Biochemist: Our target is a DUF1330 domain-containing protein from Pseudomonadota, with this sequence: MSAYVIVEITDKDEAAKATYAKAAMSVVESFGGIFVARGPVSVLHGAGTFERGLVIEFADREAALTWYNSPEYQALIEGRDIAFDSRFVLIG

The binder is a nanobody, which starts as: EVQLVESGGGLVQPGRSLTLSCAASGFTVSIYNMGWYRQAPGKQRELVAAIRGGRLEYADSVKGRFTISRDNAKNSIYLQMNSLRPEDTALYYCAASHYWLDKDYWGQGTQVTVSS

Backbone model:
């Protein structure tokens, strides 16, 4: 029933990170997303280069895609990609 | 430099009220998750109250008695503690976090002691 967005990130730019952070949490929440986990990444098996991760829960797959594709979130992506290297994966 | 400075703790009798303050510098409280935590001797630190975006959260033990609030103009958060009980005796900490950032910030704490 729930869908999950798995985000893996490695920090690149402190000023861009601060700017992205000002808006990113509230945009997720305004589309019904709930942050359920956060922490350092340890690779147990497989290739991986990211240092940190977080998990966002949405009511379903459509809610997650609506958030990601929203004009509100898409406006943040340029700054996000300056701030971090990242991978976003939707499960559900 | 990020700092969180708590104030307002003290010794009070059961049934009385206190207001805790937490002044932040080096970041803006409105864009962070802000919270109050407490730790009594021999116990684990526990969440008391938090503002996460537009949502307020309270520990079950303090619901109806404690109120968290935020004043953006003063870059501060507060904890109004009413109907204090001896069980509320603890060192109270202000904390700030952000899910997209890796560092949490903590104040040094302010002691609240509720006894006759």
């Amino acid at each position: 029933m729930s869908a999950y967005v798995i985000v893996e990130i490695t920090d690149k730019d402190e000023a861009a990170k601060a700017t992205y952070a000002k808006a990113a949490m509230s945009v997720v929440e305004s589309f019904g997303g709930i942050f359920v986990a956060r922490g350092p990444v340890s690779v147990l098996h497989g290739a991986g280069t990211f240092e940190r991760g977080l998990v966002i829960e949405f009511a379903d797959r459509e809610a997650a895609l609506t958030w990601y594709n929203s004009p509100e979130y898409q406006a943040l992506i340029e700054g996000r990609d300056i701030a971090f290297d990242s991978r976003f994966v939707l499960i559900g | 430099e990020v700092q969180l400075v708590e104030s307002g703790g003290g010794l009070v009798q059961p049934g009385r009220s206190l207001t805790l303050s937490c002044a932040a510098s080096g970041f803006t409280v409105s864009i962070y998750n802000m919270g109050w935590y407490r730790q009594a001797p021999g116990k684990q630190r526990e969440l008391v109250a938090a503002i996460r975006g537009g949502r307020l959260e309270y520990a079950d033990s303090v619901k109806g008695r404690f109120t968290i609030s935020r004043d953006n103009a003063k870059n501060s958060i507060y904890l109004q503690m009413n109907s204090l009980r001896p069980e509320d005796t603890a060192l109270y900490y202000c904390a700030a976090s952000h899910y997209w950032l890796d560092k949490d910030y903590w104040g040094q704490g302010t002691q609240v002691t509720v006894s006759s």

Where is the site?

Structural biologist: It spans a helical stretch of the target, from Lys17 to Glu29, and strands bearing Ile34, Phe35, Arg38, Arg52 and Leu54. Numbering is sequential along each chain, not by an antibody scheme. Every structure and outcome here comes from computation rather than experiment.

Biochemist: What does D102S do in the binder's CDR3?

Structural biologist: Asp102 has no assignable contacts, because the starting nanobody cannot be placed reliably. Predicted affinity is essentially unchanged. The Ser102 design is no easier to place, so the start remains the current lead.

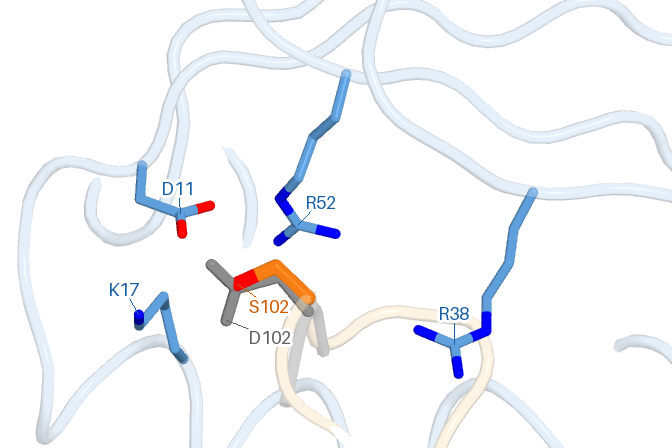
D102S with target Asp11, Lys17, Arg38 and Arg52, showing the old side chain in gray, the new one in orange and target residues in blue. In every panel, a dashed line is a polar contact in that particular model; a bond that most other predictions lack is treated as absent in the text.

Biochemist: And Y32I+S97E, in CDR1 and CDR3?

Structural biologist: Tyr32 and Ser97 likewise have no defined partners. Predicted affinity increases, making this the current lead. Ile32 brushes target Met25, while Glu97 grazes target Met25 and Arg38. Neither replacement can be credited separately.

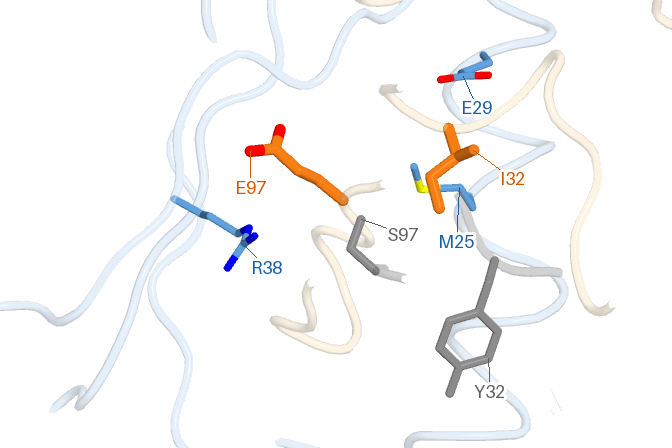
Y32I+S97E with target Met25, Glu29 and Arg38.

Biochemist: What about R52A+E97S?

Structural biologist: Binder Arg52, in CDR2, grazes target Ile34, and Glu97 has those same faint contacts. Predicted affinity increases, and both replacements are kept. Ala52 and Ser97 lightly touch target Ile34 and Arg38, respectively. Binder Trp100 now rests against target Ile56, and binder Lys103 gains a backbone hydrogen bond to Arg38, suggesting a better-seated CDR3.

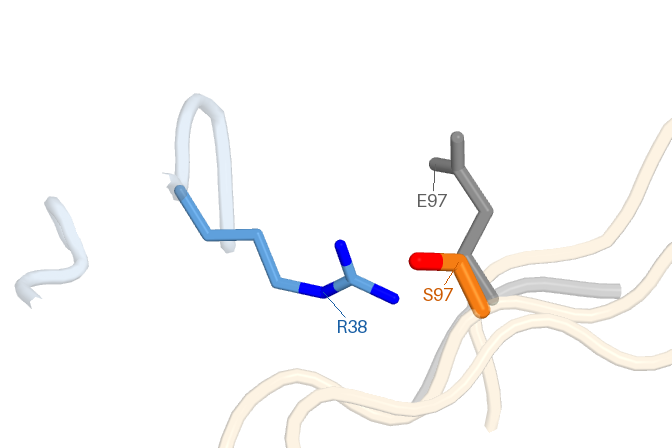
E97S with target Arg38.

Biochemist: How does S30Y+L101A fare?

Structural biologist: Ser30 in CDR1 skims target Glu29, and Leu101 in CDR3 lies against target Lys17 and Ala21. Predicted affinity decreases sharply, and the binder no longer has a reliable placement. Lost leucine packing or added tyrosine bulk could be responsible.

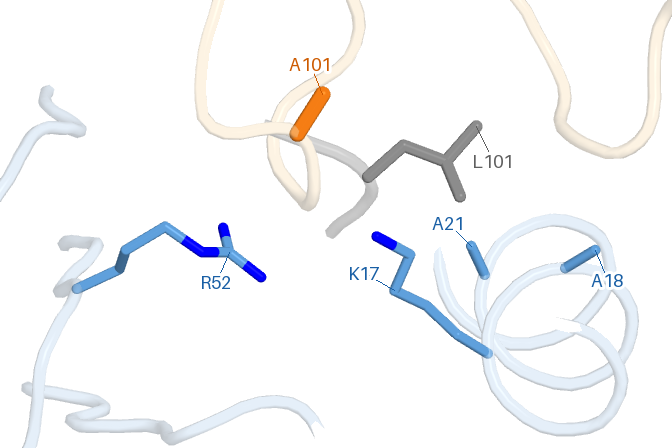
L101A with target Lys17, Ala18, Ala21 and Arg52.

Biochemist: What happens with I31T+G53K?

Structural biologist: Ile31 in CDR1 sits against target Ser26, while Gly53 in CDR2 has no consistent partner. The result is a large decrease in predicted affinity. Thr31 meets target Glu29 and Lys53 meets target Ile34, contacts that do not explain the loss.

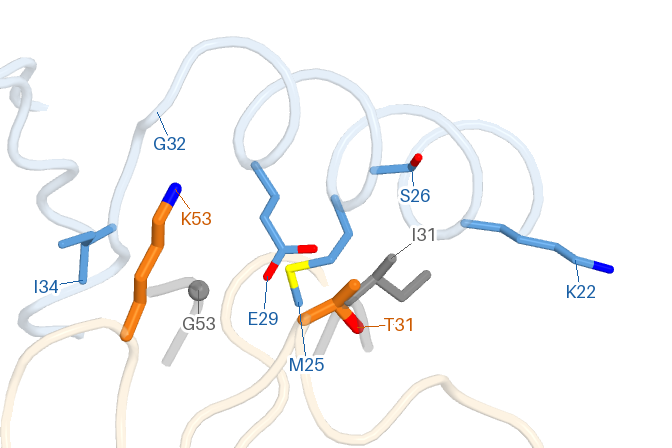
I31T+G53K with target Lys22, Met25, Ser26, Glu29 and Ile34.

Biochemist: And I31T alone?

Structural biologist: Starting again from Ile31 against target Ser26, predicted affinity increases, giving a new current lead. Thr31 contacts both Met25 and Ser26 on the target, so a smaller, partly polar side chain may suit this helix face. That implicates Lys53 in the previous loss.

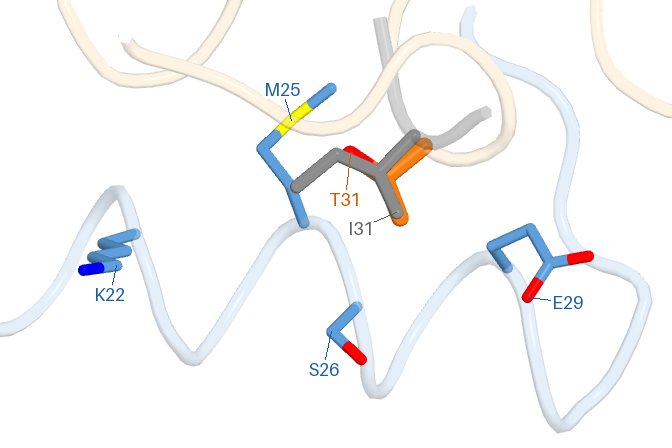
I31T with target Lys22, Met25, Ser26 and Glu29.

Biochemist: What does T28S+S97E do?

Structural biologist: Thr28 in CDR1 makes no lasting contact, and Ser97 now hydrogen-bonds to target Arg38. Predicted affinity decreases steeply. Ser28 stays unengaged and Glu97 forms a salt bridge with Arg38, but two hydrogen bonds involving backbone disappear: binder Asn33 to target Phe35, and binder Tyr99 to target Arg52. The longer glutamate may displace the loops.

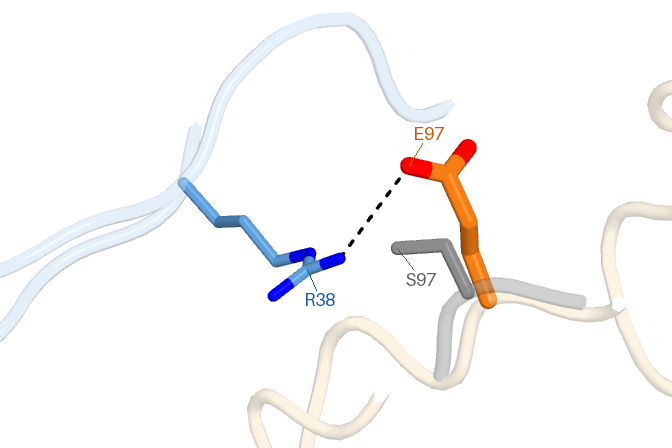
S97E with target Arg38.

Biochemist: What about H98N, in CDR3?

Structural biologist: His98 lies against target Ala21 and Met25. With asparagine, predicted affinity increases, and this becomes the current lead. Asn98 keeps only the Met25 contact. A smaller residue may fit more easily beside the helix, though the contacts alone give no clear reason.

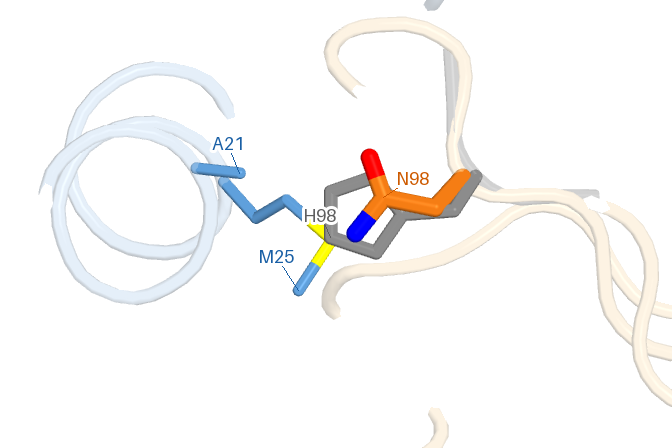
H98N with target Ala21 and Met25.

Biochemist: And S97E by itself?

Structural biologist: Ser97 still hydrogen-bonds to target Arg38. Predicted affinity decreases greatly. Glu97 presses against Arg38 and forms a salt bridge, and new backbone hydrogen bonds appear elsewhere. However, binder Thr31 leaves target Met25 and Ser26, and Asn33 loses its bond to target Phe35. Accommodating glutamate seems to cost CDR1 its position.

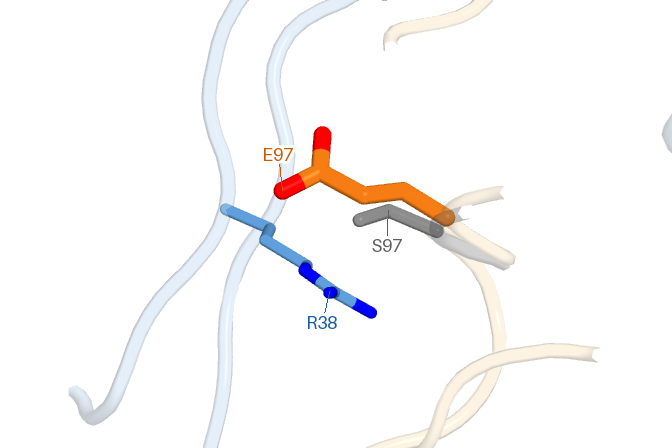
S97E with target Arg38.

Biochemist: How about A52W+D102A?

Structural biologist: Ala52 grazes target Ile34, while Asp102 forms a salt bridge with target Arg38 and leans on target Arg52. Predicted affinity decreases markedly. Trp52 only skims target Ile34 and Phe35. Ala102 keeps the Arg52 contact without the salt bridge, and the binder's Asn33 and Tyr99 hydrogen bonds vanish. Added bulk, lost charge or both could matter.

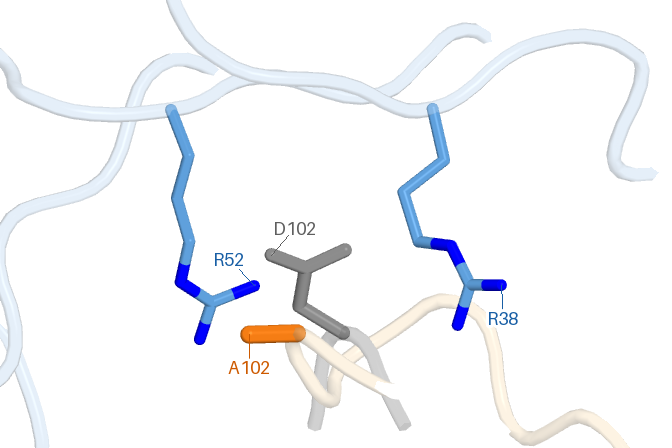
D102A with target Arg38 and Arg52.

Biochemist: What if A52R restores the binder's original arginine?

Structural biologist: Ala52 has just that light touch on target Ile34. Predicted affinity decreases. The arginine brushes target Ile34, Phe35 and Val36, while binder Thr31 loses contact with target Glu29. A small residue here probably lets the binder settle better against the strand.

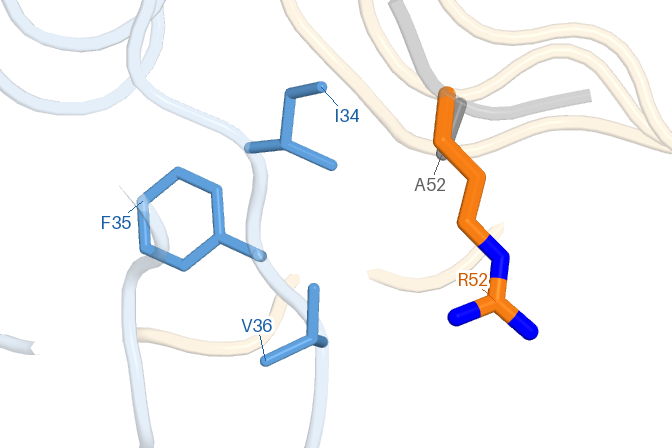
A52R with target Ile34, Phe35 and Val36.

Biochemist: How does T28S+S97E behave with Asn98 present?

Structural biologist: Thr28 again lacks a steady partner, and Ser97 bonds to target Arg38. There is a large decrease in predicted affinity. Ser28 gains a backbone hydrogen bond to target Glu29, and Glu97 pairs with Arg38. Binder Thr31 and Asn33 lose the same contacts as with S97E alone, which points to the glutamate.

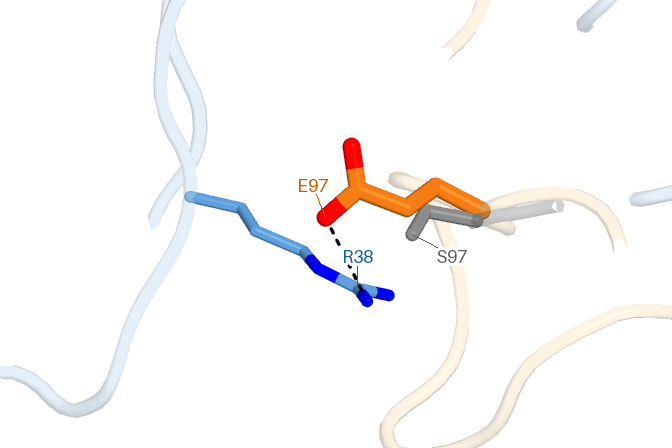
S97E with target Arg38.

Biochemist: What does N33G do in CDR1?

Structural biologist: Asn33 hydrogen-bonds to the backbone of target Phe35. Predicted affinity decreases sharply. Gly33 merely grazes target Glu29, binder Thr31 loses target Met25 and Glu29, and binder Tyr99 loses its backbone bond. The asparagine appears to anchor more than its own loop.

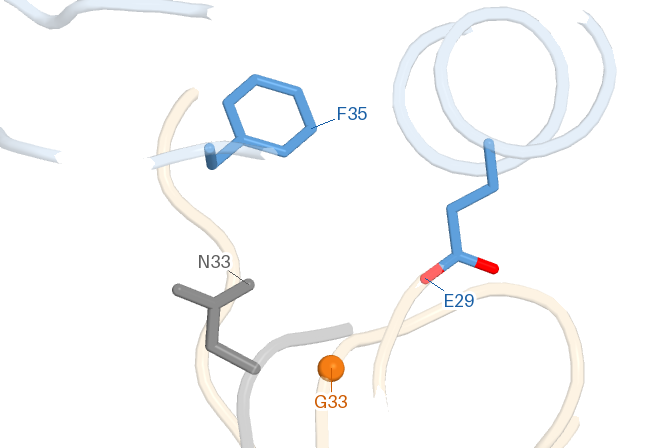
N33G with target Glu29 and Phe35.

Biochemist: And D102L?

Structural biologist: Asp102 pairs with target Arg38 and rests on target Arg52. With leucine, predicted affinity decreases heavily. Leu102 still contacts Arg52 but cannot form the salt bridge, and binder Tyr99 loses its hold on target Arg52 and Leu54. Negative charge probably matters beside these two arginines.

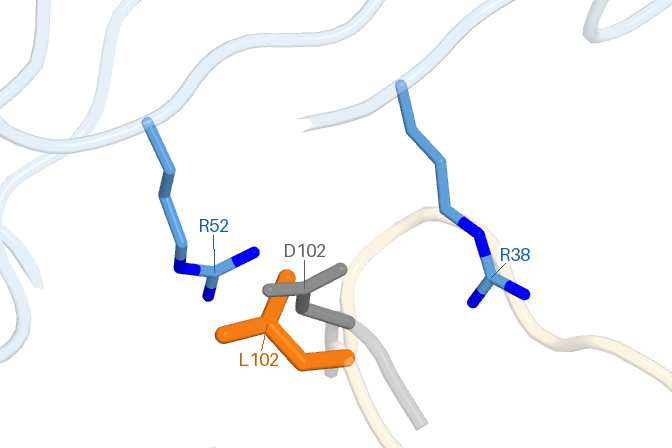
D102L with target Arg38 and Arg52.

Biochemist: What comes of L56I+S97E?

Structural biologist: Leu56 in CDR2 has no regular contact, and Ser97 has its bond to target Arg38. Predicted affinity decreases by a wide margin. Binder Ile56 finds no partner, and Glu97 only brushes target Met25 and Arg38. The binder also loses its Asn33 hydrogen bond and the salt bridge from its Arg55 to target Glu57. Glutamate is again the likelier cause.

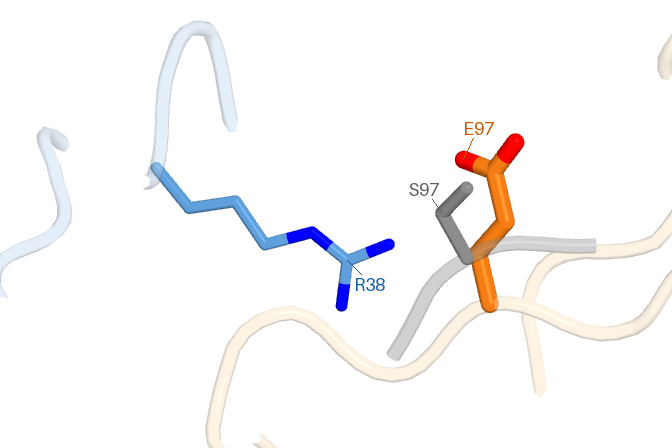
S97E with target Arg38.

Biochemist: What about K103E, in CDR3?

Structural biologist: Lys103 only skims target Arg38 in the current lead. Predicted affinity decreases. Glu103 also skims Arg38, forming no salt bridge. Despite some new CDR3 contacts, binder Tyr99 loses target Arg52 and Leu54, and binder Thr31 loses target Glu29. The charge reversal may shift the loop.

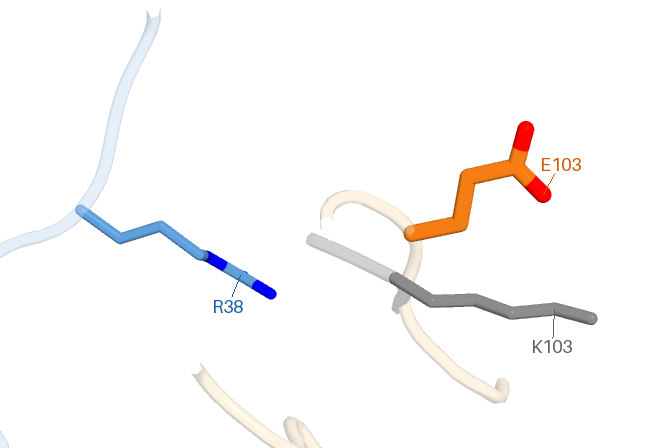
K103E with target Arg38.

Biochemist: Which design is best overall?

Structural biologist: The one carrying I31T+Y32I+R52A+H98N, with position 97 back at serine. Its predicted affinity is far above the start's, and its interface is confidently modelled. Its sequence is: EVQLVESGGGLVQPGRSLTLSCAASGFTVSTINMGWYRQAPGKQRELVAAIAGGRLEYADSVKGRFTISRDNAKNSIYLQMNSLRPEDTALYYCAASNYWLDKDYWGQGTQVTVSS

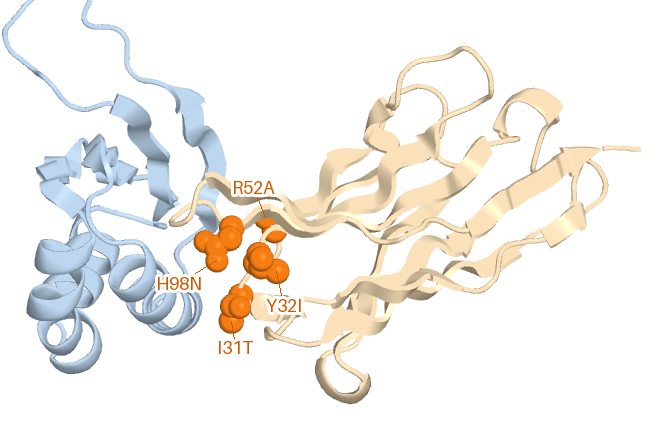
The final complex, with the target in pale blue, the binder in pale orange and side chains that differ from the start as orange spheres.

Biochemist: So what does this target want from a binder?

Structural biologist: The predictions favor a hydrophobic CDR3 center with polar anchors around it. Binder Trp100 nestles between helix and strands, against target residues including Ile9, Tyr20, Phe35, Leu54 and Phe88. Binder Tyr99 covers the strands and Leu101 the helix, although no single replacement tests these three.

Around target Arg38, the modelled binder has a short hydrogen-bonding serine at 97 and aspartates at 102 and 104, the latter untested. Asparagine at 33 holds the target's backbone, and binder Arg55 pairs with target Glu57. Binder Thr31, Ile32 and Asn98 gather around target Met25, and position 52 does best when small.

The predictions disfavor glycine at 33, leucine at 102, glutamate at 103, long side chains at 52 and probably lysine at 53. Once the interface is established, they also disfavor glutamate at 97, where an extra salt bridge does not appear to repay the contacts lost elsewhere.